# A nanobody against a TTHB210-like protein

A loop proline flanked by two leucines marks the site that this nanobody covers on its target, a TTHB210-like domain-containing protein from Pseudomonadota. All structures here are computed, and every statement about binding rests on a prediction, not a measurement.

The target, possibly one domain of the full protein: MIHVCRTIAVSLLFGLTTSAIAATENLPLASTLPADVVKISPVVPAMGEHWANPKDLPLGPIYGVSEGRVIFLEFMIDRDTLAKGTSFTDLKSKAGIPLPSVEHVDFDWEPDGHEGYTVPHYDIHLYFVPHNEHMAIKP

The starting nanobody: QVQLQESGGGLVQPGGSLRLSCAASGFTIRNAMMRWYRQAPGEEREFVAFILAINGITNYADSVKGRFTISRDNGKNTLYLQMNSLKPEDTAVYFCVAPLGVTDDSWGQGTQVTVSS

Predicted structure:
Amino acid sequence: MIHVCRTIAVSLLFGLTTSAIAATENLPLASTLPADVVKISPVVPAMGEHWANPKDLPLGPIYGVSEGRVIFLEFMIDRDTLAKGTSFTDLKSKAGIPLPSVEHVDFDWEPDGHEGYTVPHYDIHLYFVPHNEHMAIKP
Amino acid sequence: QVQLQESGGGLVQPGGSLRLSCAASGFTIRNAMMRWYRQAPGEEREFVAFILAINGITNYADSVKGRFTISRDNGKNTLYLQMNSLKPEDTAVYFCVAPLGVTDDSWGQGTQVTVSS
């Protein structure tokens, strides 16, 4: 009658290990980005590093990187271009690898721009990680 | 309104140095991400270097890294490209480039650099 207890313990250990491995493996490695996608910022609080092909700036795609993993896709769209009624369709990654599901989108108004792009614009971040997790990122 | 004027090109021997200048008017150069591109005869335009607005973070094409330096003098509203250890494959017309918006760029007229013995 003691053999039944061993089966339950093995199932619990198996479940814990598979969940941790699956969550880690869902984020692409920054090392798999194309060679012409380069680091363009230090760690920015709540965002991580920004990586891009300089030819794609200012629009993007821009890749957010934290601890060697891609955590967001970003586009920047300036106010004046939006005011002209320019449509942006089929905005996507150019990394050539599958991206994770979008967890949430931040649509951030930058009235004076920021370092790197100083015209008034929106930053549009498609995050692959929960909001509370990326908000905890420190330099 | 926005104008970019390159200068400082010329003929130079391999291993030599040149400094290119790009005088900007109609905007404050510190507030713009600025780039250098080059085009050899019969080739597509090739990225060389960029400098980001305000923080001044730079990046270079692999072919020029360690030999070329992008910089700016905000007091003169001028972008520079210092080119050292020049090679024949650096022969091209060099352009400075500034974004006007996400779909528009302003380009200079270009300055010729010729590296030959």

Numbering is sequential along each chain and follows no antibody scheme. The proline is target P58, initially contacted by nanobody M33, P99 and V102. Each step mutates the running best, beginning with the starting nanobody.

## CDR1 and CDR2 against the target's P54 and T118

What does I54G do in CDR2? Predicted binding is much weaker. Nanobody I54 rests against target E115 and T118, and with glycine no reliable pose emerges. Losing that side chain, or loosening the backbone, may be more than the starting design can absorb.

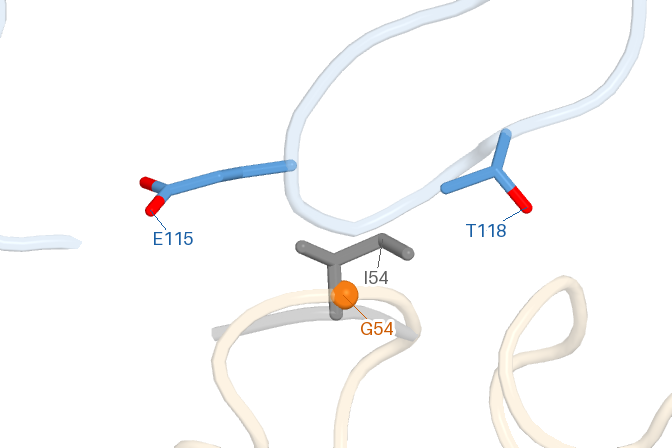
I54G beside target E115 and T118, with the old side chain gray, the new residue orange and the target blue. Here and below, any dashes link polar atoms that lie close in one sampled model; a bond that most other predictions lack is treated as absent in the text.

How does F50L/I54A fare in the same loop? It scores far below the running best and cannot be placed with confidence. Both side chains shrink, which could thin the packing of nanobody F50 on target P54 and of I54 on target E115 and T118.

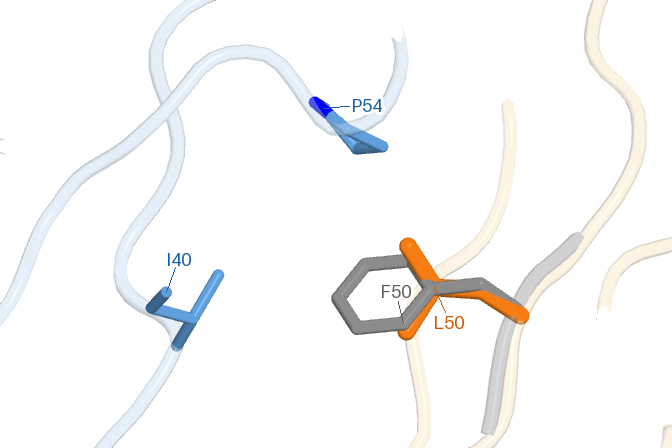
F50L laid onto the earlier pose, near target I40 and P54.

What follows from R35L in CDR1? Predicted affinity decreases sharply, and the pose becomes uncertain. Nanobody R35 hydrogen-bonds to the backbone of target P54 and L57. Leucine's side chain cannot donate such bonds, a likely cause of the drop.

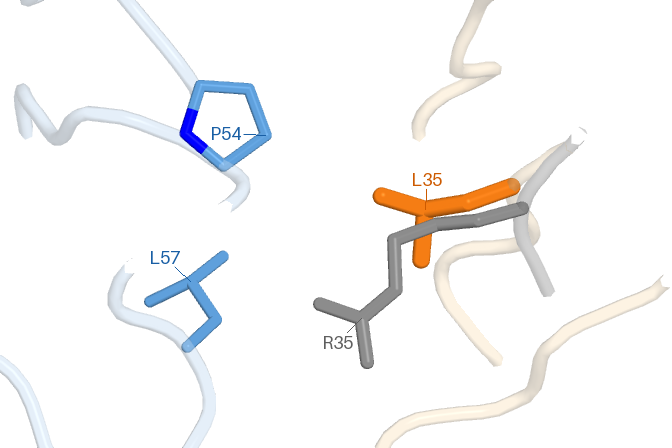
R35L beside target P54 and L57.

Where does N31A/R35K/I54Y land? Far below the running best, without a dependable pose. Lysine keeps the charge of nanobody R35 but lacks its branched array of donors. N31 bonds to target T118 through its backbone, which alanine retains, while tyrosine adds bulk near target E115. No one mutation can be blamed.

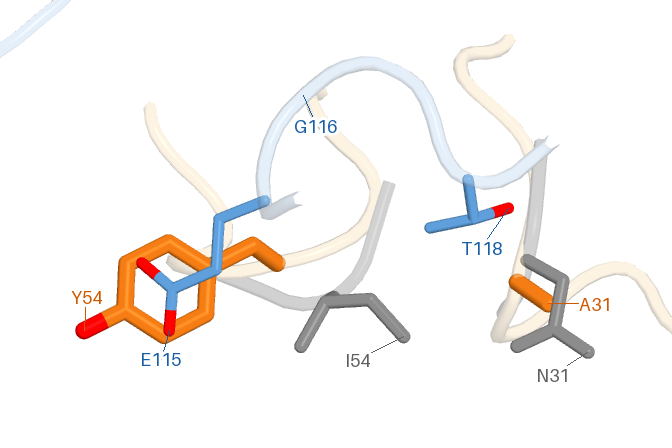
I54Y and N31A laid onto the earlier pose, near target E115, G116 and T118.

What difference does the added hydroxyl of F50Y make? Predicted affinity is much lower. The spot where nanobody F50 meets target P54 may have no room for a polar tip, though the variant gives no trustworthy structure to confirm this.

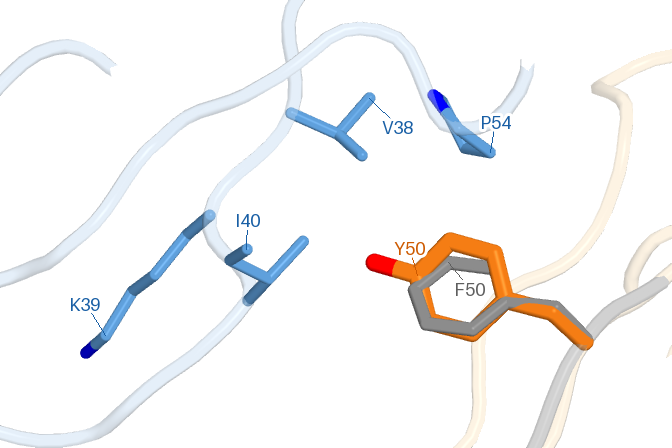
F50Y laid onto the earlier pose, near target V38, K39, I40 and P54.

## Around the target's P58 loop

What happens with P99I in CDR3? Predicted affinity increases, and this becomes the running best. Isoleucine lies against target P58, as proline did. Nanobody T103 trades contact with target F88 for a hydrogen bond to target T81, V102 leaves that threonine, and A53 loses its backbone bond to target G116. Removing proline's constraint may let CDR3 settle differently, but the contacts do not clearly explain the gain.

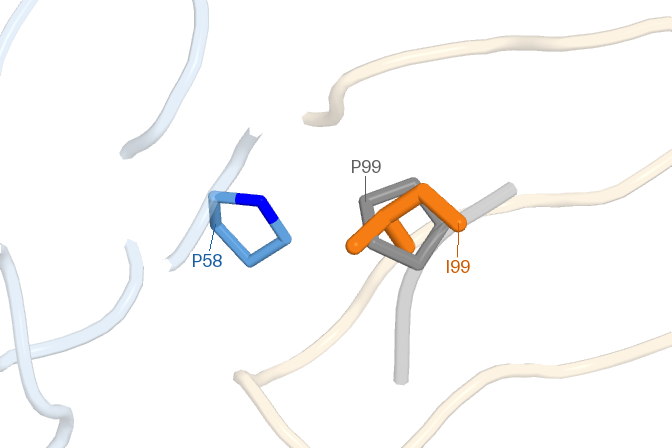
P99I beside target P58.

How does R35W/L52V/L100V, spanning all three CDRs, compare? Predicted binding is far weaker, with no settled pose. Tryptophan probably cannot reproduce the two backbone bonds of nanobody R35. Valine also shortens L52, which leans on target I40, and L100, which only grazes target V119.

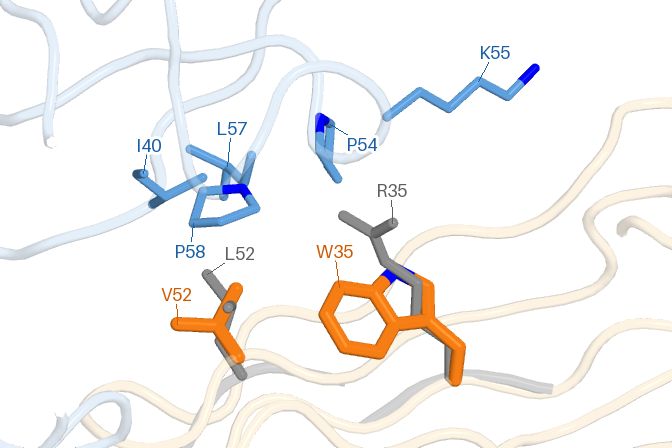
R35W and L52V laid onto the earlier pose, near target I40, P54, L57 and P58.

And R35P/L52N? Predicted affinity decreases steeply, and the placement is unreliable. Proline offers no donor to the backbone of target P54 and L57, while asparagine puts a polar group beside hydrophobic target I40. Either could contribute.

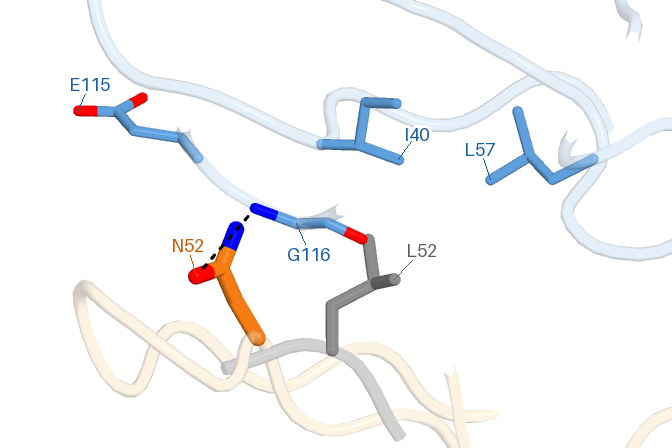
L52N among target I40, L57, E115 and G116.

What comes of removing a CDR1 charge with R30S? Predicted affinity is about the same, and the running best keeps R30. Arginine and serine both merely brush target G116, so this side chain seems to contribute little.

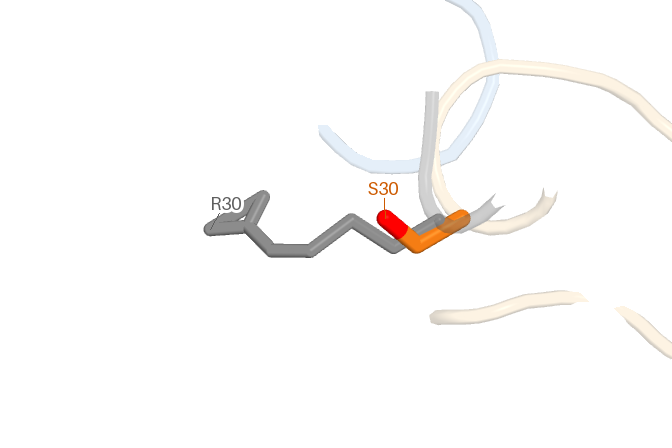
R30S, with no target residue near enough to draw.

What is the effect of R35E/I54H/T103H? It scores far below the running best and yields no convincing pose. Glutamate brings negative charge toward the backbone oxygens that presumably accept arginine's bonds. The histidines replace nanobody I54, packed against target E115, and T103, bonded to target T81, so three contact points change at once.

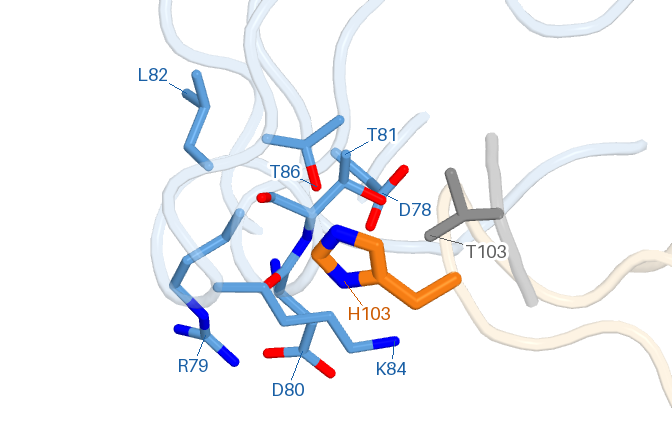
T103H laid onto the earlier pose, near target D78, T81, K84 and T86.

## The flanks at the target's I40 and F88

What does trimming CDR2 with I57V/N59S do? Predicted binding is stronger, and both mutations join P99I in the running best. Nanobody V57 still meets target I40, and S59 meets target P54 as asparagine did. Smaller side chains may fit more easily, but the unchanged partners leave the gain unexplained.

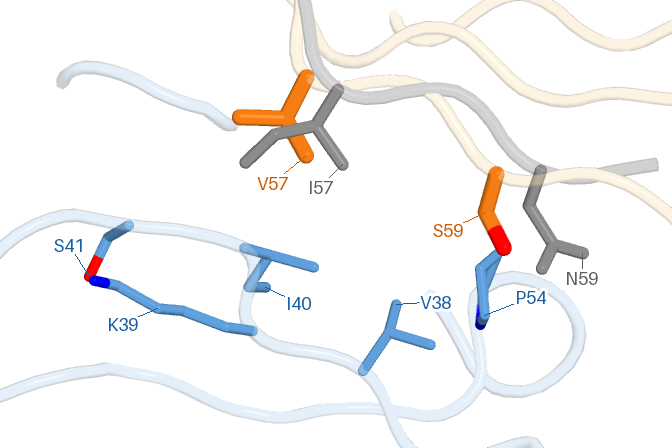
I57V and N59S near target V38, I40, S41 and P54.

How does a more polar CDR3, L100Q/V102T, fare? Predicted affinity is lower. Nanobody position 100 only skims target V119 either way. T102 keeps valine's packing on target L59 and F88 and its backbone bond to target D78, adding contact with target T81 and hydrogen bonds to target M76 and D78. Meanwhile nanobody T103 gives up its bond to target T81 and rests on target F88. The new bonds may not repay the cost of taking a hydroxyl out of water.

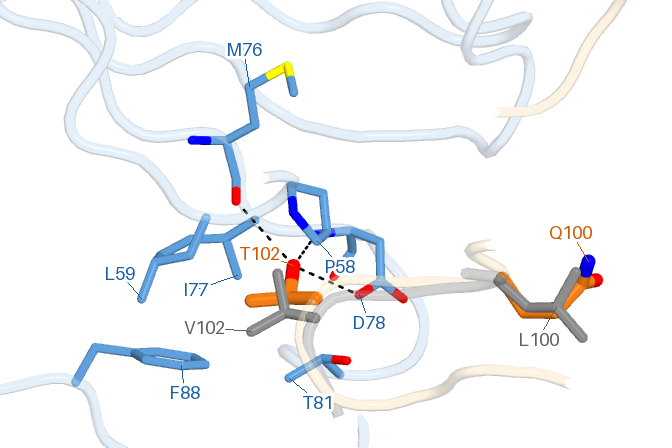
V102T and L100Q near target L59, M76, D78, T81 and F88.

What about M33T/R35Q/V57N? Predicted binding is much weaker, and the pose is in doubt. Nanobody M33 spans target L57, P58 and Y117, probably beyond threonine's reach. Glutamine is shorter than R35 and uncharged, and asparagine makes the partner of target I40 polar. Their effects cannot be separated.

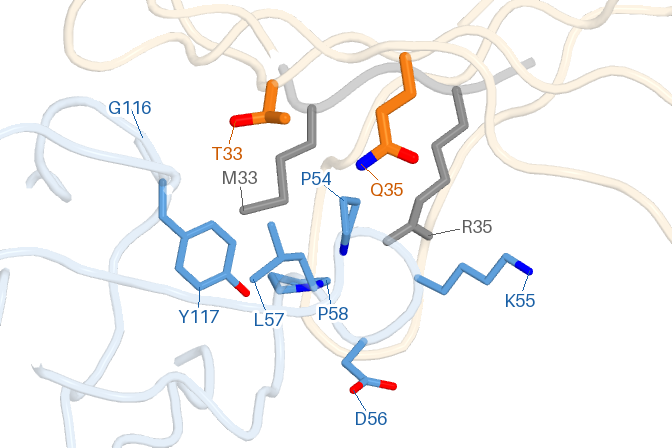
M33T and R35Q near target P54, L57, P58 and Y117.

## From the target's E115 loop across the site

Where does N31K/I54G/D105W stand? It scores above the running best, and all three mutations are carried forward. Nanobody K31 keeps the backbone bond to target T118. G54 gives up isoleucine's packing and only grazes target E115. W105 lightly touches target L57 and P58, where aspartate had no steady partner, and nanobody R35 gains contact with target K55. Since I54G alone was very costly in the starting design, its effect apparently depends on the surrounding sequence. None of the three can be credited individually.

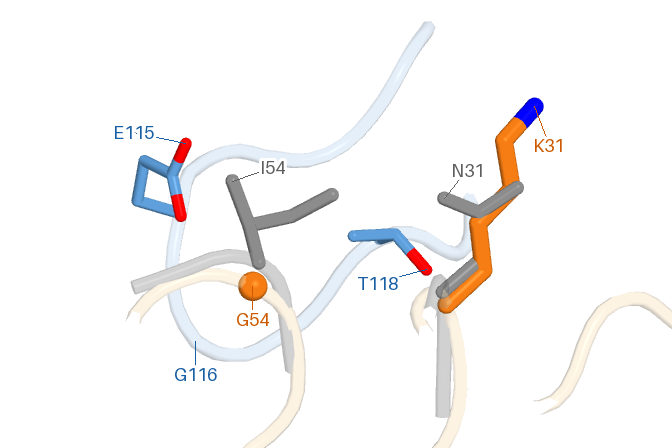
N31K and I54G beside target E115, G116 and T118.

What do two aromatic rings, G54F/L100F, bring? Predicted affinity decreases. Nanobody F54 gains packing against target S41, P42 and E115, while F100, like leucine, hardly reaches target Y117 and V119. Elsewhere, nanobody N55 loses its bond to the backbone of target I40, A53 leaves target G116, and R35 leaves target K55. The ring at 54 may win its contacts by displacing its neighbours.

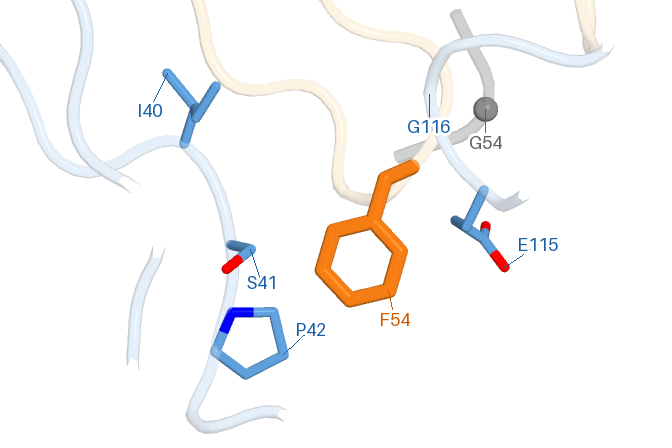
G54F among target I40, S41, P42, E115 and G116.

How does R35V/S59F turn out? Predicted binding is weaker, though a pose survives. Nanobody F59 reaches target V38 and I40 as well as P54, but V35 retains none of arginine's contacts. Nanobody A53 and V57 also part from target G116 and I40, respectively. The extra aromatic packing seems insufficient to cover these losses.

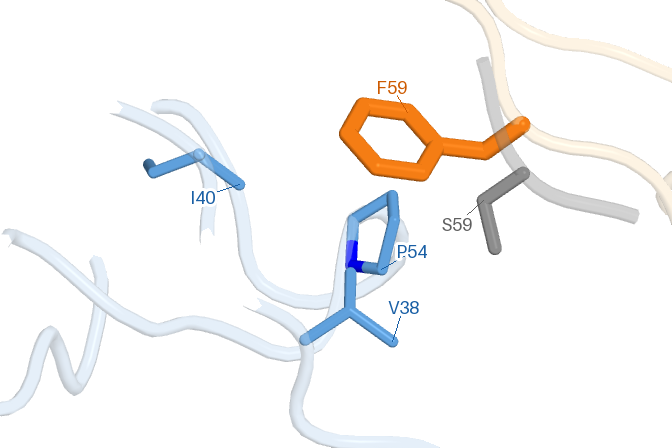
S59F beside target V38, I40 and P54.

What results from R30N/V102K? Predicted affinity is lower. Nanobody position 30 loses only a glancing touch on target E115. K102 keeps contact with target L59 and F88 and the backbone bond to target D78, but loses valine's packing on target T81 and backbone bond to target Y117. Since R30S was neutral earlier, lysine in this hydrophobic patch is the likelier cause.

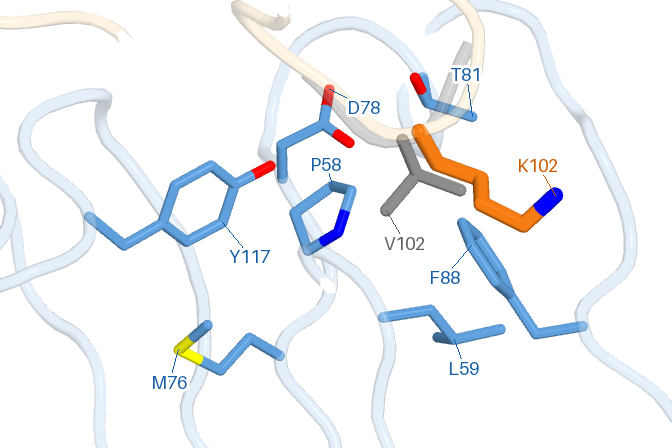
V102K among target L59, D78, T81, F88 and Y117.

## The whole interface

The best design overall is N31K/I54G/I57V/N59S/P99I/D105W: QVQLQESGGGLVQPGGSLRLSCAASGFTIRKAMMRWYRQAPGEEREFVAFILAGNGVTSYADSVKGRFTISRDNGKNTLYLQMNSLKPEDTAVYFCVAILGVTDWSWGQGTQVTVSS

Its predicted binding is much stronger than that of the starting nanobody, and its interface is modelled with moderate confidence.

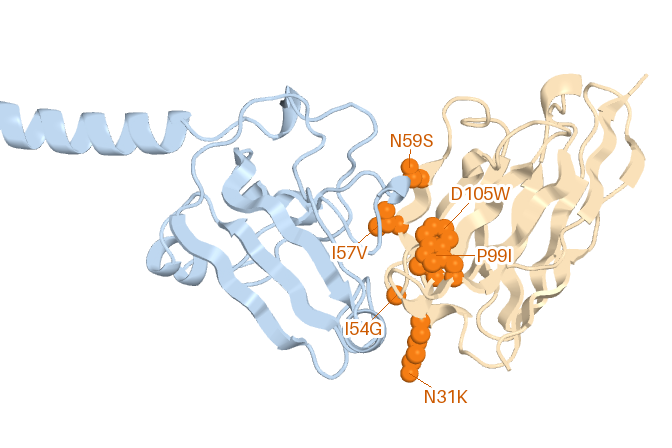
The final complex, with the target pale blue, the nanobody pale orange and the side chains that differ from the start as orange spheres.

The predictions favor a binder that surrounds the target's P54–L59 stretch. Arginine at nanobody position 35 bonds to the backbone there, and every variant lacking it scores lower, although only R35L tests it alone. Around it, nanobody M33, F50 and I99 supply hydrophobic packing on target P54, L57 and P58. Phenylalanine is preferred to tyrosine at 50, and isoleucine to proline at 99.

On one flank, the favored design sets a small hydrophobic V102 against target L59 and F88, with T103 hydrogen-bonding to target T81 and K84. On the other, it has compact CDR2 residues at 54, 57 and 59, though glycine at 54 is supported only alongside the other retained mutations. Nanobody position 31 holds target T118 through its backbone, and position 30 appears tolerant.

The predictions argue against replacing nanobody R35 and, less cleanly, against polar or charged residues at 102 and aromatic rings at 54. They also warn that new contacts at one position can come with lower predicted affinity when established ones are lost nearby.